# Mutating a minibinder against a truncated hemoglobin

The target is the group 1 truncated hemoglobin from Shimazuella.

Target sequence: MEDESIYDSFGGEKTIAAIVHEFHHLLVTDEKLAHYFQDVNLNHLRIGQMTLLIIYLFGGPNRYHGKNMREIHKGLYISSEAYERAVTHFKKAMKKYNTPIRLMAKVEALLRGVKPHIVMK

Starting binder sequence: MKKLTWDEVIKKAKKLVKKYPNSKLFEAVLQFIIALKKNKDKEMYEFLKDVAEFYIEENGDPEINKDLKELLKQVEKVFKKEQ

A model of the two together, with the target as the first chain:
Amino acid sequence: MEDESIYDSFGGEKTIAAIVHEFHHLLVTDEKLAHYFQDVNLNHLRIGQMTLLIIYLFGGPNRYHGKNMREIHKGLYISSEAYERAVTHFKKAMKKYNTPIRLMAKVEALLRGVKPHIVMK
Amino acid sequence: MKKLTWDEVIKKAKKLVKKYPNSKLFEAVLQFIIALKKNKDKEMYEFLKDVAEFYIEENGDPEINKDLKELLKQVEKVFKKEQ
């Protein structure tokens, strides 16, 4: 219990996948962020790849074979403000699926740890 | 002679979380170490190193950077024993 991964704390991939699906919805409908997601034909692929990457980062099985976090965001020039909006959306998605406050805090800490790899790339 | 273990590395990371309660860095590193203990894969190890090295380059706090470097050396020791 004390050394339980975030993945195990969610009880596996099902809830994580639902959270990522909601997260993607919030991202693409945010008018300040929508320009990063203009090709709607890629939505299904993006949701799938995001889900695999997030499962892996949470300590779940490594089924992700795409570009690493830094390479995914390279050339997008994501501002600190845009990143904080994305974090807020992920928190909203976790709240929708009744994520316990302590687990949400662990996820938020992890997202803040990766911020330097994402912002202004 | 007592060998360094994942549990001892996690205990050190937890102490650093308490030492720096206004920083989220060591909580993030702790979560990555827990994930690395479970998955034991080189990609997660290299990702953890990248996150930590980038933070060291950006923040400039010599005490935090010293503690982070020491923690990473312990992670490296335990990870390489299992390769």

All structures and binding changes described here are computational predictions, not measurements.

## I to H at position 10, V to Q at position 51

What happens when the starting binder takes H10 and Q51?

The pair is predicted to be strongly deleterious. Originally, I10 only grazes target D3, while V51 lies against target H117 and hydrogen-bonds to it through the backbone. The variant has no reliable docked structure, and either polar replacement could be responsible.

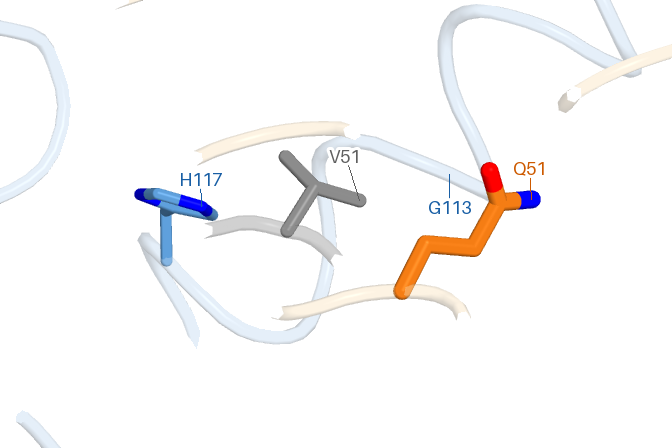
V to Q at position 51 beside target G113 and H117, with the old side chain gray, the new one orange and target residues blue. In every panel, a dashed line is a polar contact in that particular model; the text counts only contacts that most of the models share.

## I to N at position 34

How does the binder fare with an amide at this site in helix 2?

This mutation is predicted to be highly deleterious. I34 rests against target D3 and S5, and with N34 the binder cannot be placed with confidence. Although those target residues are polar, they appear to need a larger, more nonpolar side chain against them.

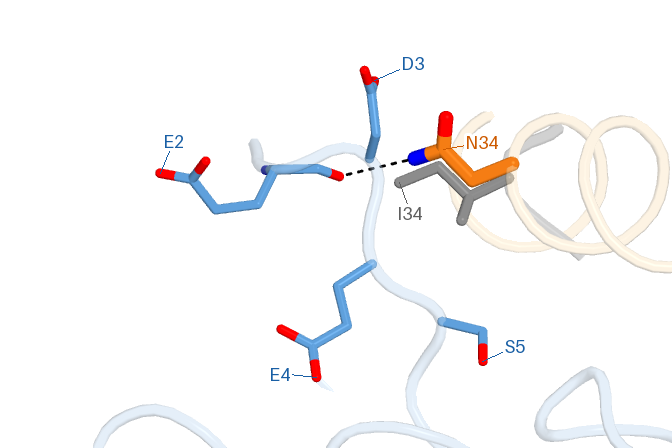
I to N at position 34, near target E2, D3, E4 and S5.

## E to I at position 43, F to H at position 47

What do I43 and H47 do together in helix 3?

A large deleterious effect is predicted. E43 hydrogen-bonds to target N62, and F47 covers the hydrophobic target residues L57 and V114. No dependable complex emerges for the variant. Removing the hydrogen-bonding group and making the ring more polar could both contribute.

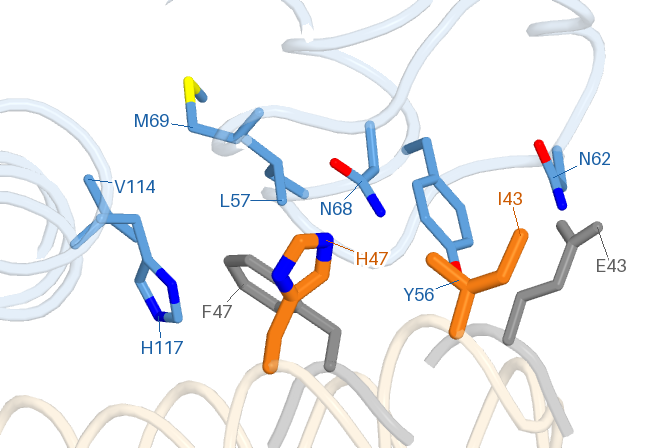
E to I at position 43 and F to H at position 47, with target L57, N62, M69 and V114.

## A to W at position 28, I to N at position 34

What follows when W28 accompanies N34?

The combination is predicted to be strongly deleterious. A28 lightly brushes target A109, L110 and G113, and I34 meets target D3 and S5, but the variant's placement is uncertain. Since N34 alone has a similar outcome, this says little about tryptophan.

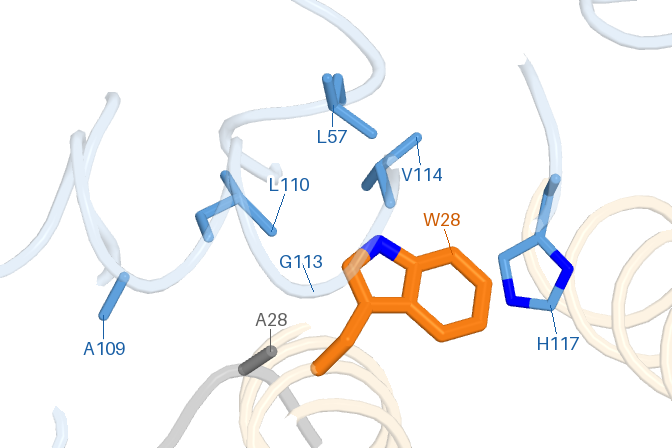
A to W at position 28, facing target A109, L110 and G113.

## A to N at position 35

Does it matter if a methyl side chain here gives way to an amide?

Yes, the mutation is predicted to be beneficial, and this variant becomes the current lead. A35 hardly reaches target G59, whereas N35 fits against it and hydrogen-bonds to the backbone of target L57. An amide suits accessible backbone, which plausibly explains the gain. Elsewhere, binder F47 picks up target M69, while binder Q31 loses target K106 and binder V51 loses its backbone bond to target H117.

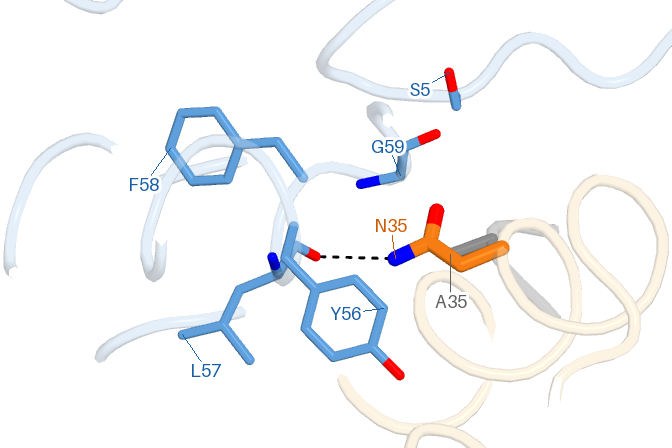
A to N at position 35, alongside target L57, F58 and G59.

## F to S at position 54

What comes of exchanging this aromatic ring for a small polar group?

The exchange is predicted to be beneficial, so S54 joins N35 in the current lead. F54 touches target P116, H117 and K121, and serine retains P116 and H117. Binder K38 gains a hydrogen bond to target S5, and binder E58 reaches target P116. Removing the ring may let helix 3 settle more comfortably.

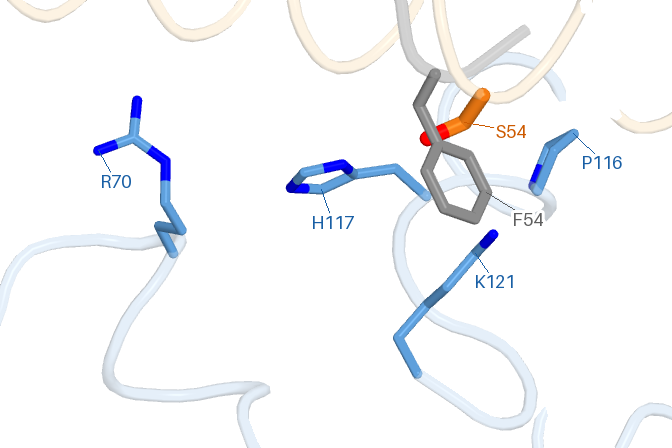
F to S at position 54, near target P116, H117 and K121.

## K to Y at position 24, D to E at position 50

How does the current lead respond to Y24 and E50?

Together they are predicted to be beneficial, and both are carried forward. Position 24 still meets target A109 and R112, and position 50 still meets target H117, though binder F47 loses target V114. Tyrosine removes a positive charge near R112 and glutamate has a longer reach, so either might help.

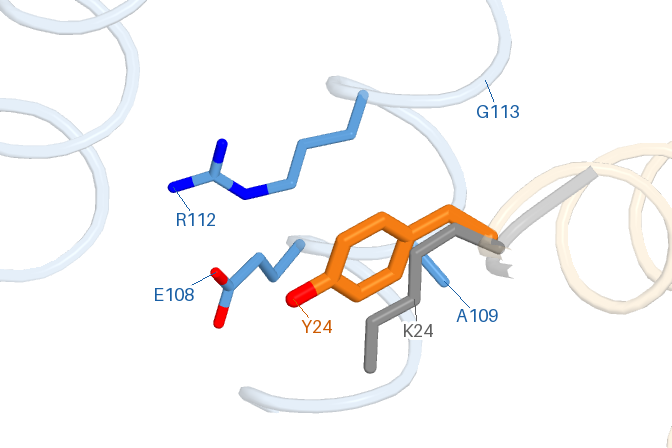
K to Y at position 24, beside target A109 and R112.

## K to R at position 12

What is the effect of trading one basic residue for another in helix 1?

It is predicted to be neutral, and the current lead keeps K12. Neither side chain makes lasting contact with the target, and the charge is preserved, so the interface probably notices little.

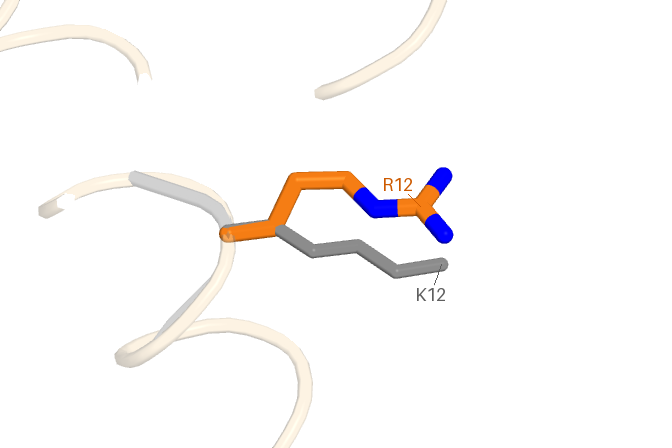
K to R at position 12, with no target residue near enough to be drawn.

## Q to E at position 31, N to I at position 59

What does the binder make of an acidic E31 and a hydrophobic I59?

A beneficial effect is predicted, and both enter the current lead. Q31 touches target I6, while E31 also reaches target K106, whose positive charge should suit it. N59 has no stable partner, but I59 lies against the nonpolar ring of target P116. Binder F47 also regains target V114. The credit cannot be divided between the mutations.

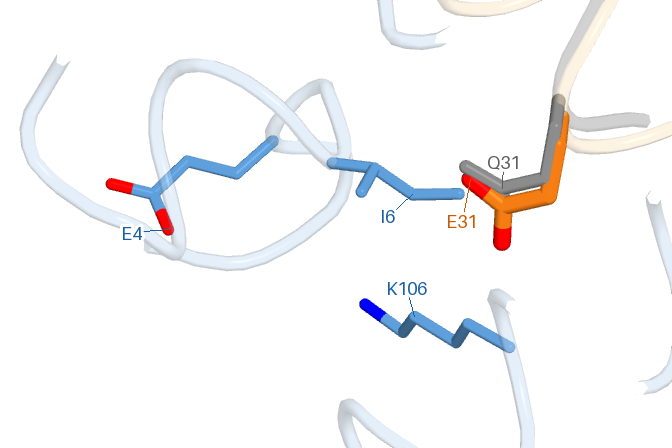
Q to E at position 31, with target E4, I6 and K106.

## F to T at position 47

How does threonine compare with phenylalanine here?

Threonine is predicted to be deleterious. F47 now spans target L57, M69, V114 and H117, while T47 holds no consistent contact. Binder A28 and F32 gain contacts with target G113 and L57, respectively, but apparently cannot make up for the ring's coverage of this largely hydrophobic patch.

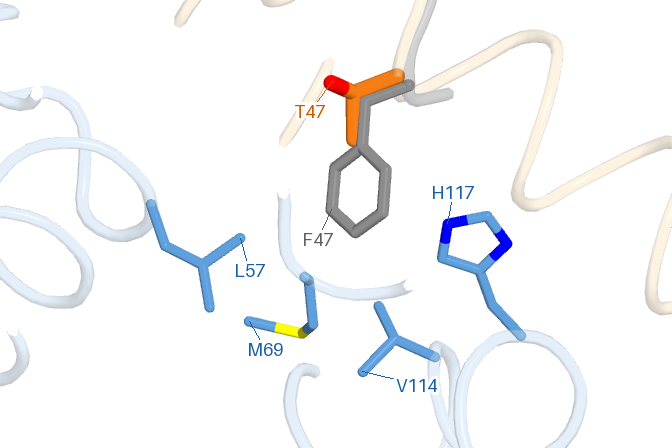
F to T at position 47, among target L57, M69, V114 and H117.

## Y to N at position 24, E to Y at position 31

Where do N24 and Y31 leave the design?

They are predicted to be deleterious. Both positions keep their target neighbors, A109 and R112 for position 24 and I6 and K106 for position 31. Binder S54 loses target P116, while binder A28 and F32 gain contacts. The contacts give no clear explanation, though losing the ring at 24 or the charge at 31 may matter.

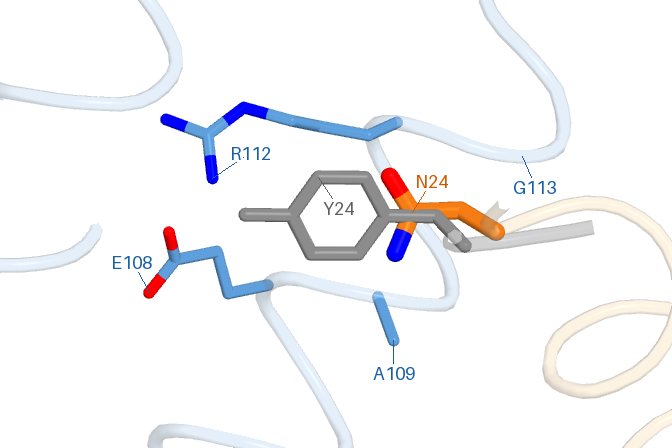
Y to N at position 24, next to target A109 and R112.

## I to T at position 34, E to D at position 50

What if both side chains are shortened, to T34 and D50?

The result is predicted to be severely deleterious. In the current lead, I34 lies along target D3, E4 and S5, and E50 touches target H117. The variant yields no trustworthy binding arrangement. T34 is the likelier cause, given the result with N34 and the presence of D50 in earlier leads, but it is not tested alone.

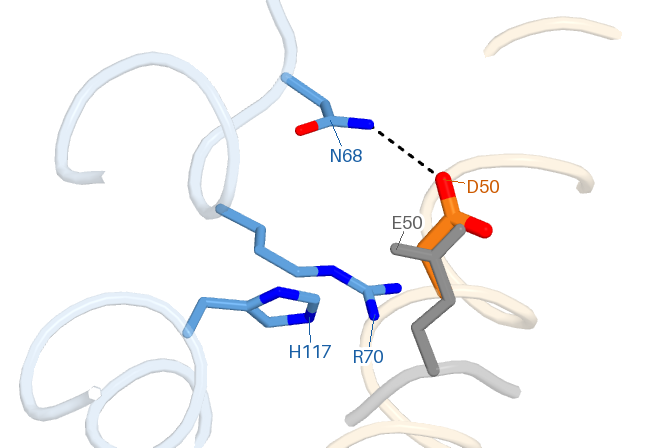
E to D at position 50, near target N68, R70 and H117.

## F to S at position 47

What does serine do in place of this ring?

It is predicted to be strongly deleterious. S47 keeps none of the contacts that F47 makes with target L57, M69, V114 and H117, and the binder shifts on the target. This suggests that the ring helps set the binder's orientation as well as covering nonpolar surface.

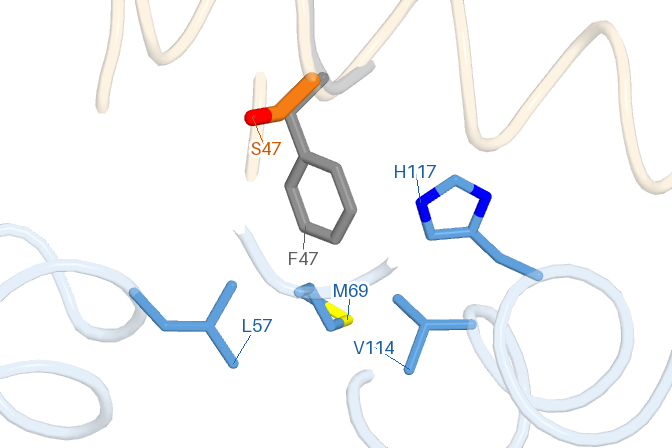
F to S at position 47, with target L57, M69, V114 and H117.

## F to M at position 47, E to D at position 58

How does a variant with M47 and D58 perform?

The pairing is predicted to be deleterious. D58 preserves the salt bridge that E58 makes with target K121. M47, however, only skims target Y56, L57 and M69 and gives up V114 and H117, while binder A28 and F32 again gain contacts. Hydrophobicity without the ring's shape may be insufficient, although D58 could share the blame.

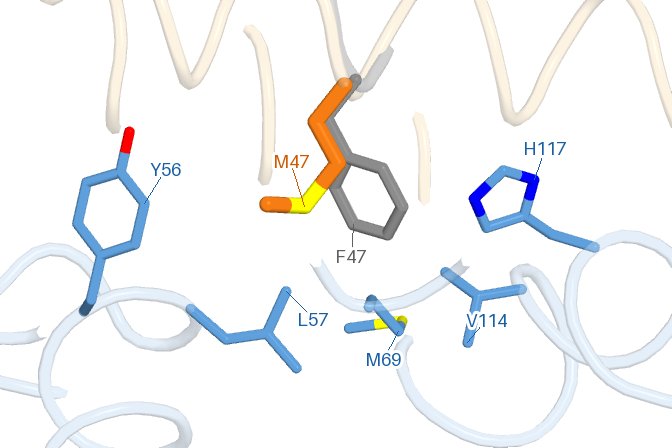
F to M at position 47, among target Y56, L57, M69, V114 and H117.

## E to Q at position 31, V to I at position 51

What happens when Q31 returns in the company of I51?

These mutations are predicted to be deleterious. Q31 keeps target I6 but loses target K106, consistent with a role for the negative charge. I51 touches target V114 and H117 just as valine does, yet binder F47 loses V114, perhaps through crowding. Either change could account for the outcome.

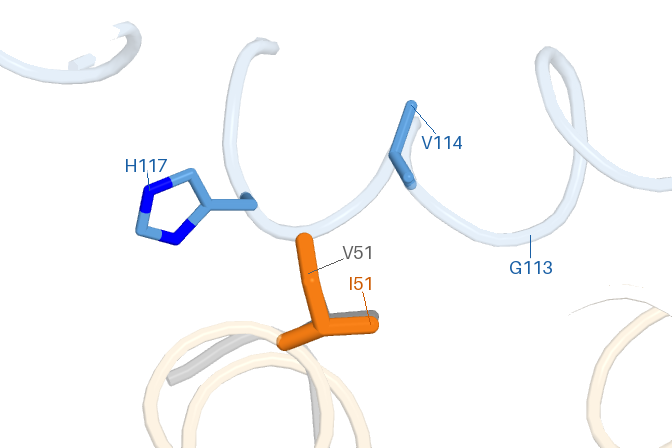
V to I at position 51, beside target G113, V114 and H117.

## I to R at position 34

How does a long, positively charged side chain fare at this position?

Arginine is predicted to be deleterious. It forms a salt bridge with target D3 and a hydrogen bond to the backbone of target E2, but gives up isoleucine's contacts with E4 and S5. It also brings its charge near target K106, and binder F47 loses target V114. Repulsion and poorer packing seem to outweigh the new polar bonds.

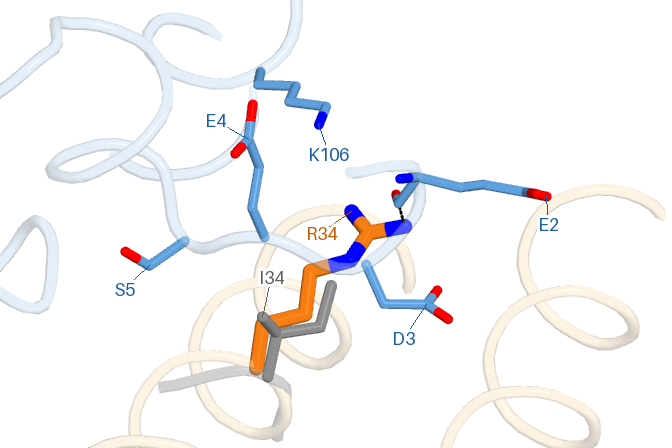
I to R at position 34, with target E2, D3, E4, S5 and K106.

## N to V at position 35, E to Y at position 43

What changes with V35 and Y43 in place?

The prediction is a deleterious effect. V35 stays against target G59, but its side chain cannot make asparagine's hydrogen bond to the backbone of target L57. E43 only brushes target Y56 and N62, and Y43 only Y56. The missing bond is a plausible cause, though Y43 may contribute and other contacts change too, including binder F47 losing target V114.

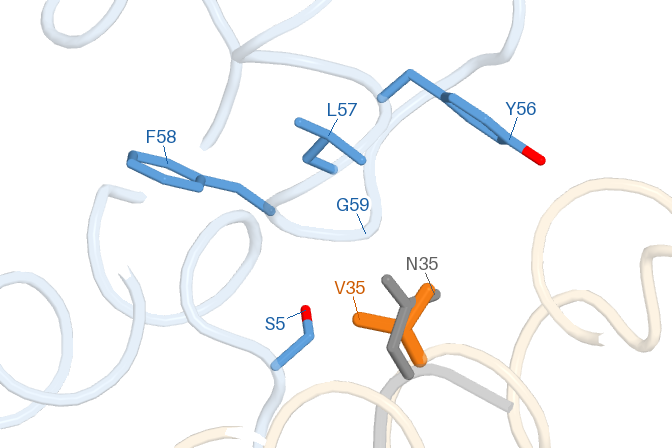
N to V at position 35, alongside target L57, F58 and G59.

## E to D at position 31, M to L at position 44

What do the chemically conservative D31 and L44 bring?

They are predicted to be highly deleterious. E31 reaches target I6 and K106, while M44 rests on target Y56 and hydrogen-bonds to it through the backbone. The variant cannot be docked reliably, so it is unclear whether the shorter acid, the branched leucine or both are responsible.

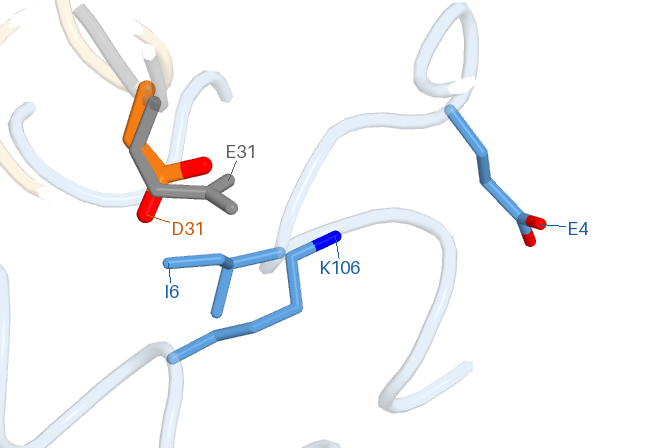
E to D at position 31, near target E4, I6 and K106.

## The final design and what the target wants

The best design is predicted to bind far better than the starting one. It carries K to Y at position 24, Q to E at position 31, A to N at position 35, D to E at position 50, F to S at position 54 and N to I at position 59.

Final binder sequence: MKKLTWDEVIKKAKKLVKKYPNSYLFEAVLEFIINLKKNKDKEMYEFLKEVAESYIEEIGDPEINKDLKELLKQVEKVFKKEQ

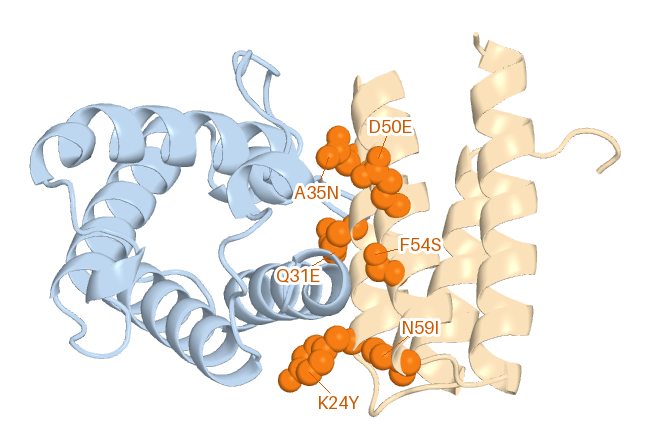
The whole final complex, with the target pale blue, the binder pale orange and side chains that differ from the start as orange spheres.

The predictions favor an interface carried by binder helices 2 and 3. The clearest preferences are phenylalanine at position 47 over target L57, M69, V114 and H117, isoleucine at 34 along target D3 to S5, and asparagine at 35 to bond with the backbone of target L57. At 54 they prefer serine to a bulky ring, and in the final complex it hydrogen-bonds to target H117.

With less certainty, because these mutations come in pairs, they favor tyrosine at 24 against target R112, glutamate at 31 near target K106, glutamate at 50 beside target H117 and isoleucine at 59 on target P116. Binder M44 and V51 are worth keeping on similarly indirect evidence.

The predictions disfavor small polar residues at binder positions 34 and 47, as well as trading the close fit at 34 for a salt bridge. They also argue against assuming that a conservative mutation is safe, since length and shape appear to matter alongside charge and polarity.